# Reading a nanobody interface on an archaeal thioredoxin

The target is a thioredoxin from a Candidatus Bathyarchaeota archaeon, and the binder is a nanobody (VHH). Every structure and every change in binding described here is a computer prediction, not an experimental observation.

Target: MQPEYVTEVTSTNWSEIVLKSRLPVVVEFYTPACPYCKVLTPIFHRLSPEYMGRMVFVKIDASANGEIARGYGVMGVPTLRFFCAGRPIYEIVGLRSEQELREEFDKVLGIHKNCVTQSSPIYA

Starting nanobody: QVQLVESGGGLVQPGGRLRLSCAASGFTSSIDIMQWYRQSPGTERELVAAIAIRVEWTDYGDSVKGRFTISRDNAKTTVYLEMNSLKPEDTATYYCSALANMTQYWGRGTQVTVSS

A model of the two together, with the target as the first chain:
């Protein structure tokens, strides 16, 4: 099995991993039975190494962690939700191709450069 | 009107083979995923196989891996389930399902019976 750069989270470590991250975070909300998620999740995993050091990739089971999903208004899965300094900044709902996701991730990182700068330890 | 029409079911002896077909019509949104489910009386409906239409992806239930193959035609309007090495426990009503625009649609089902 290839090493994966996607971290599974639950309500118990959500704040530490997602909200307190120094980098932008992309979160996949999924459920185990979700057919679209079964297609998207492998794509999400394949893309994660391309963004190492620039964006943290996270996934969370929305059925097992319903309070988090409801709190962010996640109405369907799969949903990719982007966070910057603990604030949700963008979302993608439903299935996308690998190239479509790459373009979206690059766009989000391009628009939110200040999030990465604010997380830099020495100069902030 | 959205329709999913299954065909190819029937009675077959153990060790036999069948090919199920599912023809999709009337969809206004592009179909993202086509699936086969099955259900025996008194059990929950279970996934047998799934195929994505716009990306390369298939999935199979553990009990059918290596025996069943899902495929689609070039027009992507018909999906097939090749069922080999059939066993009595494969006896069920087989349902075609389609996912389009986050909505799941169901066919009426076709009966497969594996018996001596």
């Amino acid at each position: 099995m290839q090493p994966e750069y996607v971290t599974e989270v639950t309500s118990t470590n959500w704040s530490e991993i997602v909200l307190k991250s120094r980098l932008p975070v992309v979160v996949e909300f999924y459920t185990p039975a979700c057919p679209y998620c079964k297609v998207l999740t492998p794509i999400f995993h394949r893309l994660s190494p391309e963004y190492m050091g620039r964006m943290v990739f996270v996934k969370i089971d929305a059925s097992a962690n319903g309070e988090i999903a409801r709190g962010y208004g996640v109405m369907g899965v799969p949903t990719l939700r982007f966070f910057c300094a603990g604030r949700p900044i963008y979302e993608i709902v439903g299935l996308r191709s690998e190239q479509e996701l790459r373009e979206e991730f690059d766009k989000v990182l391009g628009i939110h450069k200040n999030c990465v700068t604010q997380s830099s330890p020495i100069y902030a | 009107q959205v329709q999913l029409v299954e065909s190819g079911g029937g009675l077959v002896q153990p060790g036999g083979r069948l090919r199920l077909s599912c023809a999709a019509s009337g969809f206004t949104s592009s179909i993202d995923i086509m699936q086969w489910y099955r259900q025996s009386p008194g059990t929950e409906r279970e996934l047998v196989a799934a195929i994505a239409i716009r990306v390369e992806w298939t999935d199979y239930g553990d009990s059918v891996k290596g025996r069943f193959t899902i495929s689609r035609d070039n027009a992507k309007t018909t999906v097939y389930l090749e069922m080999n090495s059939l066993k009595p426990e494969d006896t069920a009503t087989y349902y075609c399902s389609a996912l389009a625009n986050m909505t799941q649609y169901w066919g009426r089902g076709t009966q497969v019976t594996v018996s001596s």

Residues are numbered sequentially along each chain, not by an antibody scheme. The starting design sits on the target's helical stretch from P35 to V39. In CDR1, D32 hydrogen-bonds to and lies against target Y36, while I33 touches target P35, Y36 and V39. In CDR2, A52 and W57 rest on target V39, and W57 also leans on target K38 and hydrogen-bonds to its backbone. In CDR3, L99 covers target P35 and Y36, and M102 meets Y36 through both packing and a backbone hydrogen bond.

Each mutant is built on and compared with the baseline, the best design so far. Edits are always in the nanobody.

## Mutant 1: positions 35 and 55

The edits are Q to K at position 35 and V to F at position 55. Q35 only grazes target P35, and V55 only grazes target V39. The mutant ranks worse, and the model cannot place it reliably. The added charge or the added bulk may be hard to accommodate at these marginal contacts.

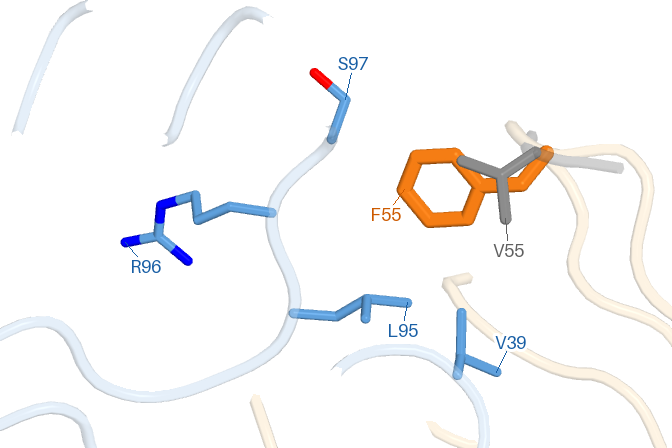
V to F at position 55 near target V39 and L95 to S97, with the old side chain gray, the new one orange and target residues blue. Here and below, any dashes link polar atoms that lie close in one sampled model; some don't hold up in repeat predictions, and the text doesn't count them.

## Mutant 2: position 102

Next comes M to F at position 102, where methionine lies against target Y36 and bonds to it through the backbone. This ranks better and becomes the baseline. F102 keeps both interactions and also reaches target V93 and G94. A rigid, nonpolar ring probably covers this patch more fully than a flexible methionine does.

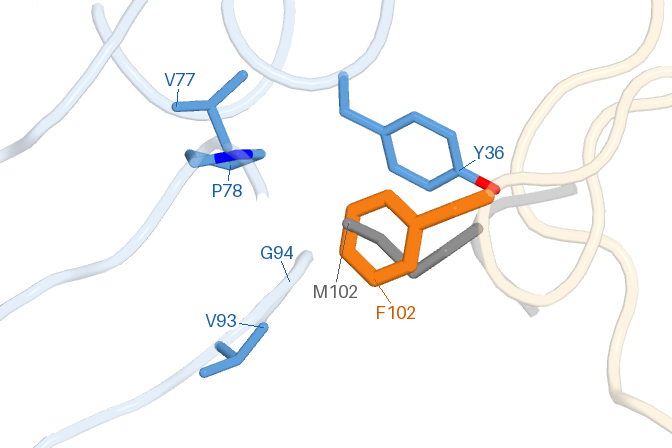
M to F at position 102, with target Y36, V77, P78, V93 and G94.

## Mutant 3: positions 54 and 55

R to K at position 54 is paired with V to A at position 55. In the baseline, R54 forms a salt bridge with target E100, and V55 rests on target S97. The pair ranks far worse, with no dependable pose. Lysine keeps the charge but may miss arginine's reach and hydrogen-bonding geometry, though the edits are not separated.

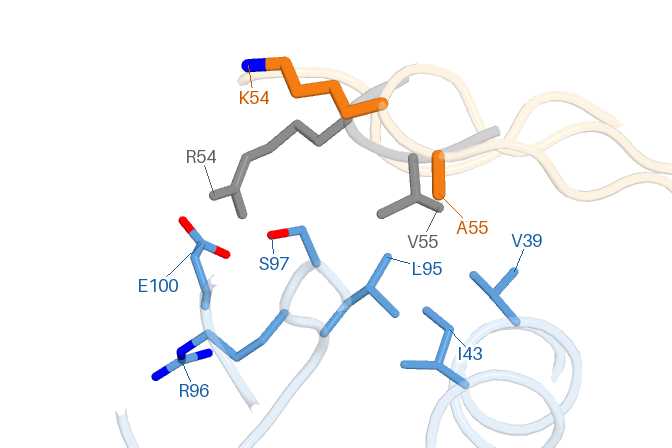
R to K at position 54 and V to A at position 55, near target L95 to S97 and E100.

## Mutant 4: positions 32 and 99

This mutant carries D to N at position 32 and L to P at position 99. D32 hydrogen-bonds to target Y36, and L99 covers target P35 and Y36. It ranks far worse, and its placement is uncertain. Asparagine removes a charge and proline constrains the CDR3 backbone, so either could disturb the grip on Y36.

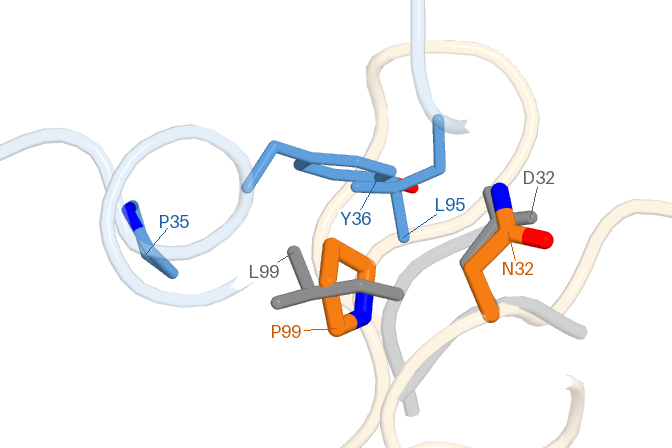
D to N at position 32 and L to P at position 99, overlaid on the baseline pose near target P35, Y36 and L95.

## Mutant 5: position 99

The single edit is L to N at position 99, replacing the leucine against target P35 and Y36. The result ranks worse, without a trustworthy pose. A small polar amide is probably a poor partner for the nonpolar faces of those two rings.

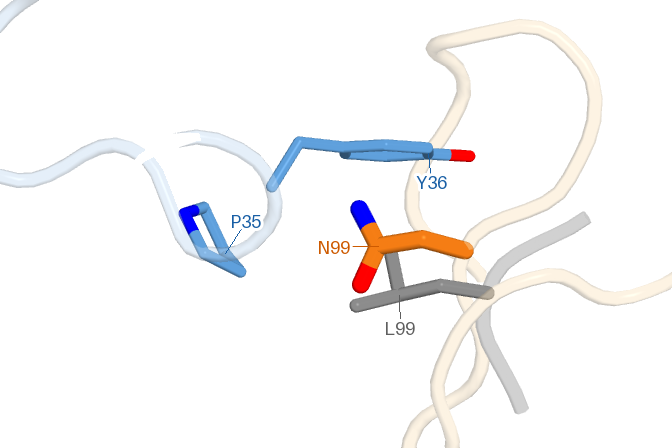
L to N at position 99, beside target P35 and Y36.

## Mutant 6: positions 52 and 55

A to M at position 52 comes with V to A at position 55. A52 touches target V39, and V55 touches target S97. Together they rank better, and both enter the baseline.

The pose shifts. M52 lies along target L95, R96 and S97, while A55 just brushes target S97 and E100. Nanobody I33 trades target P35 for L95, and W57 lets go of target K38 and gains I43 and S97. The long methionine plausibly bridges to this target loop while alanine makes room, but neither edit is tested alone. The shared alanine also casts suspicion on the lysine in mutant 3.

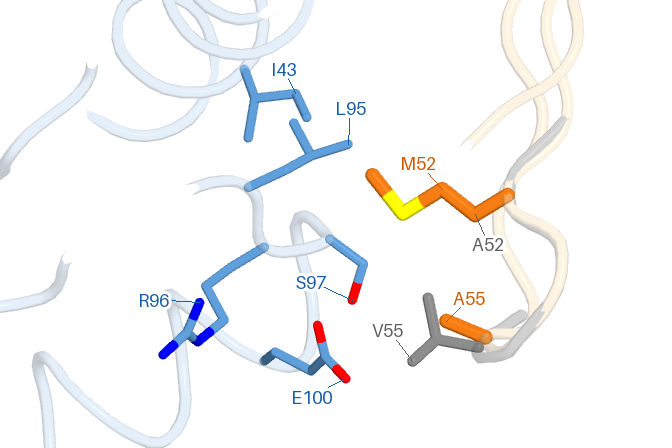
A to M at position 52 and V to A at position 55, with the old binder overlaid on the new pose near target I43, L95 to S97 and E100.

## Mutant 7: positions 59 and 102

Here the edits are D to N at position 59 and F to Y at position 102. D59 makes a salt bridge with target R46, and F102 now packs against target Y36, keeping its backbone bond. The mutant ranks far worse and cannot be placed with confidence. Losing the charge pair could be responsible, as could pushing a hydroxyl into nonpolar surroundings.

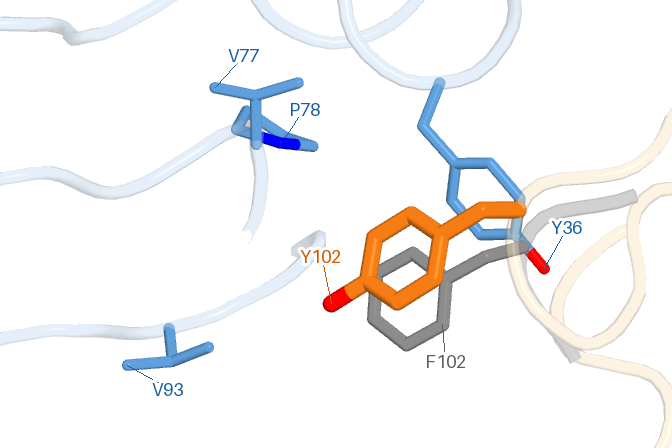
F to Y at position 102, with target Y36, V77, P78 and V93.

## Mutant 8: position 99

L to F at position 99 changes a residue that covers target P35 and Y36 and now also bonds to Y36 through its backbone. This ranks far worse, with no reliable pose. Phenylalanine is nonpolar too, so the site seems to need leucine's size and shape as well as its hydrophobicity.

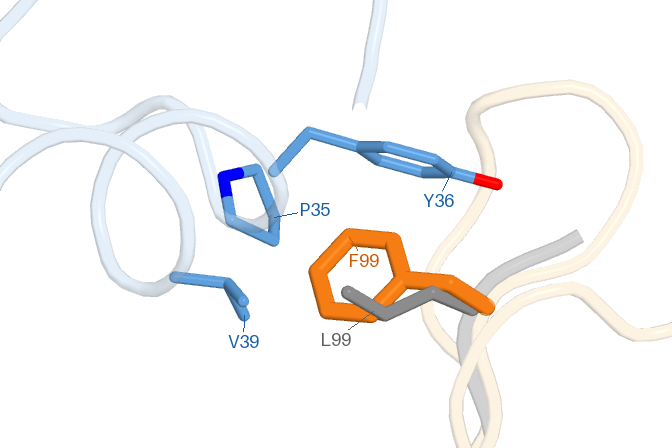
L to F at position 99, overlaid on the baseline pose near target P35, Y36 and V39.

## Mutant 9: positions 52 and 102

M to A at position 52 and F to M at position 102 restore two starting residues. M52 lies along target L95 to S97, and F102 sits against target Y36. The reversal ranks far worse and leaves the pose in doubt. Only A55 now differs from the start, which suggests that it cannot sustain the improvement alone.

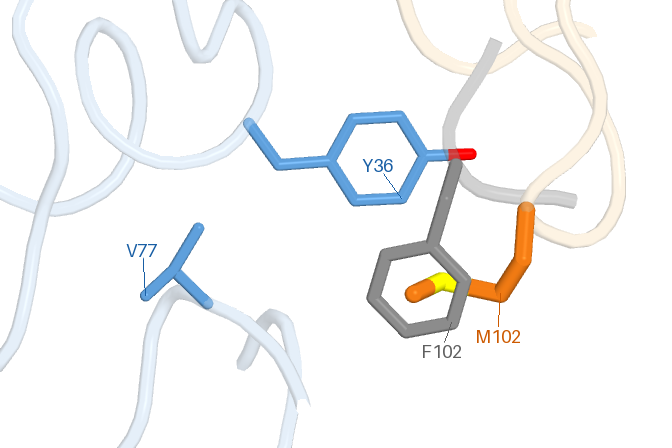
F to M at position 102, beside target Y36 and V77.

## Mutant 10: position 32

D to N at position 32 is made by itself, at the aspartate that touches and hydrogen-bonds to target Y36. It ranks far worse, and no convincing pose emerges. The two side chains are nearly the same size, so the charged carboxylate, a stronger hydrogen-bond acceptor, is probably what matters.

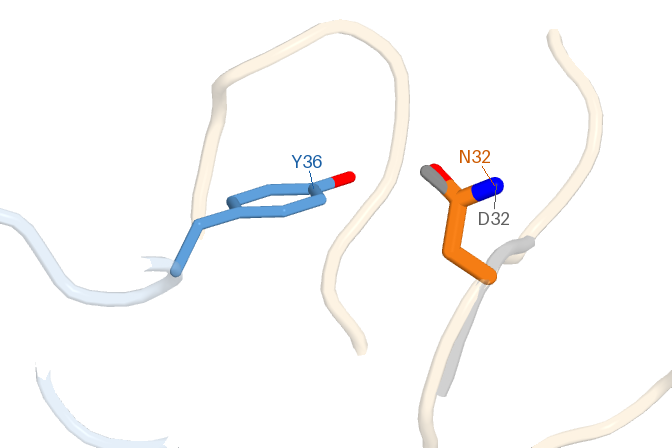
D to N at position 32, overlaid on the baseline pose beside target Y36.

## Mutant 11: positions 101 and 102

N to L at position 101 accompanies F to M at position 102. Both old residues bond to target Y36 through their backbones, and F102 also leans on it. The combination ranks far worse, with an uncertain placement. Losing the ring fits the lesson of mutant 2, but leucine might also alter the loop's shape.

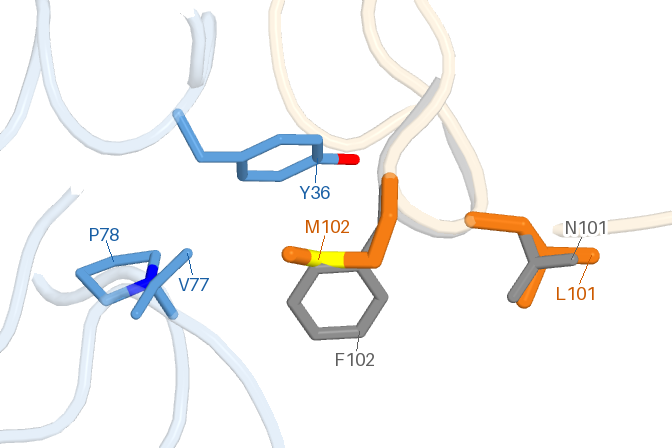
N to L at position 101 and F to M at position 102, with target Y36, V77 and P78.

## Mutant 12: positions 33 and 104

The edits are I to L at position 33 and Q to E at position 104. I33 contacts target V39 and L95, and Q104 contacts target P35. This mutant ranks better, and both edits are carried forward.

L33 and E104 keep the same partners. Elsewhere, nanobody F102 gains target V77, and D59 loses its salt bridge with target R46, so that bridge appears dispensable here. Subtle repacking may help, but the contacts do not clearly explain the gain or assign it to either edit.

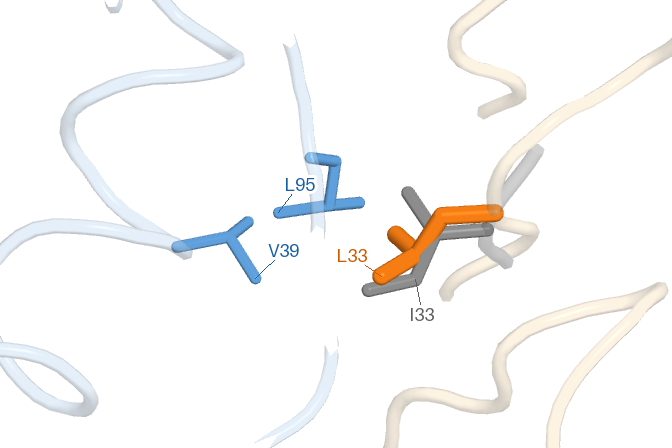
I to L at position 33, with target V39 and L95.

## Mutant 13: positions 32 and 100

D to I at position 32 is combined with A to V at position 100. D32 hydrogen-bonds to target Y36, as does the backbone of A100. The mutant ranks far worse and has no dependable pose. Isoleucine cannot make the side-chain bond, and branched valine may crowd the loop.

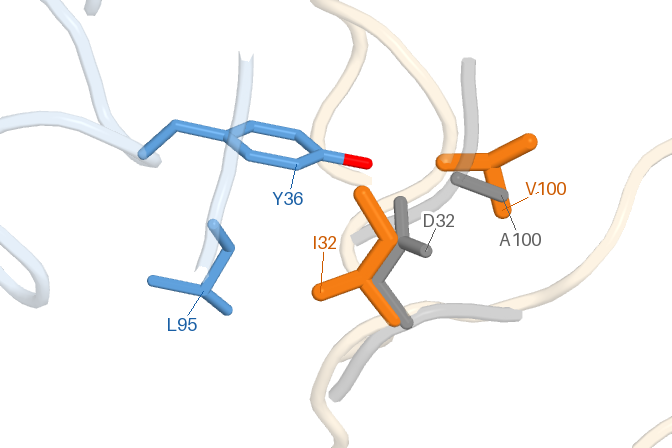
D to I at position 32 and A to V at position 100, overlaid on the baseline pose near target Y36 and L95.

## Mutant 14: positions 57 and 101

This pair is W to T at position 57 and N to I at position 101. W57 spans target V39, I43 and S97 and hydrogen-bonds to E98, while the N101 backbone bonds to target Y36. It ranks far worse, and the model is unsure where it sits. Threonine is probably too small to replace the indole, although isoleucine may also distort CDR3.

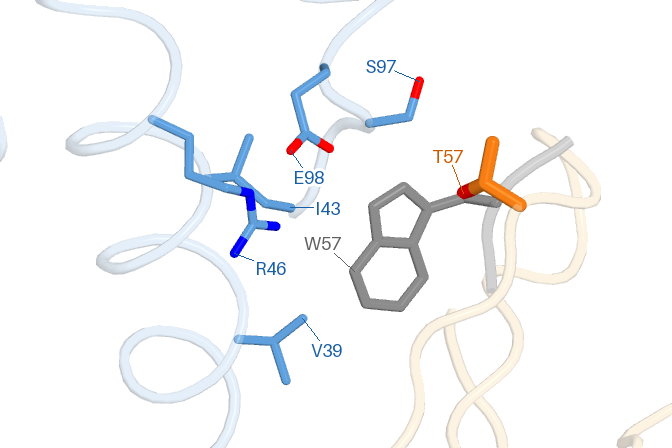
W to T at position 57, overlaid on the baseline pose near target V39, I43, R46, S97 and E98.

## Mutant 15: positions 32 and 102

D to E at position 32 joins F to L at position 102. Both old residues hydrogen-bond to target Y36, and the F102 ring covers target V77, V93 and G94. These edits rank far worse, without a reliable placement. Each preserves general chemistry but changes shape: glutamate may overreach, or leucine may underfill the patch.

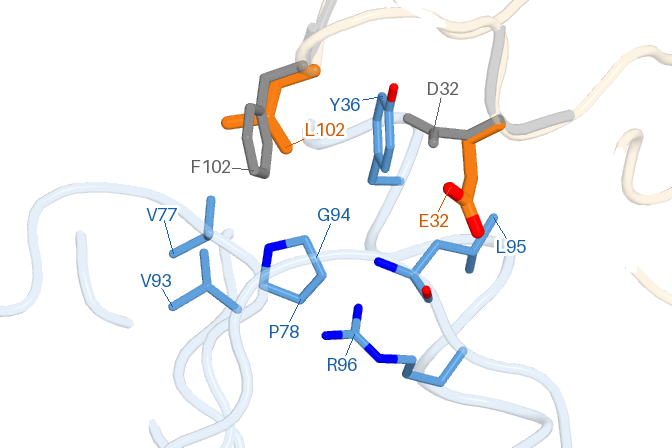
D to E at position 32 and F to L at position 102, overlaid on the baseline pose near target Y36, V77, V93 and G94.

## Mutant 16: position 32

D to N at position 32 is tried on the current baseline, where aspartate still touches and hydrogen-bonds to target Y36. Again it ranks far worse, with the pose unresolved. The apparent need for the carboxylate persists despite the edits made since mutant 10.

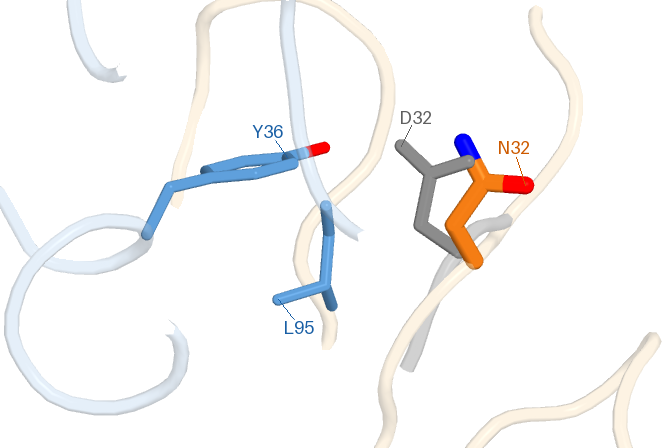
D to N at position 32, overlaid on the baseline pose near target Y36 and L95.

## The final design

Mutant 12 is the best overall. It carries L33, M52, A55, F102 and E104, ranks far better than the start, and has a confidently predicted interface.

Final nanobody: QVQLVESGGGLVQPGGRLRLSCAASGFTSSIDLMQWYRQSPGTERELVAAIMIRAEWTDYGDSVKGRFTISRDNAKTTVYLEMNSLKPEDTATYYCSALANFTEYWGRGTQVTVSS

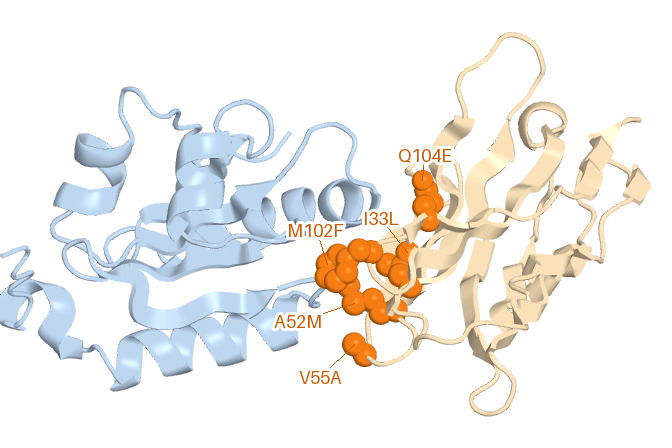
The final complex, with the target pale blue, the nanobody pale orange and side chains that differ from the start as orange spheres.

## What this target wants

The predictions favor a binder that surrounds target Y36, using aspartate at position 32 and backbone hydrogen bonds from CDR3 positions 99 to 102. Leucine at position 99 suits target P35 and Y36, and phenylalanine at position 102 suits the patch of target V77, V93 and G94. These three side chains have the firmest support, from single edits.

Evidence from paired edits favors leucine at position 33 against target V39 and L95, methionine at position 52 along target L95 to S97, and tryptophan at position 57 across target V39, I43 and S97. A55 and E104 accompany gains, but their own contributions are unknown.

The predictions argue against neutralizing D32 or placing a polar or bulkier residue at position 99. More tentatively, they discourage replacing R54, shrinking W57, and putting branched nonpolar side chains at positions 100 and 101. Even conservative substitutions can be costly in the modelled interface, so shape deserves as much attention as chemical class.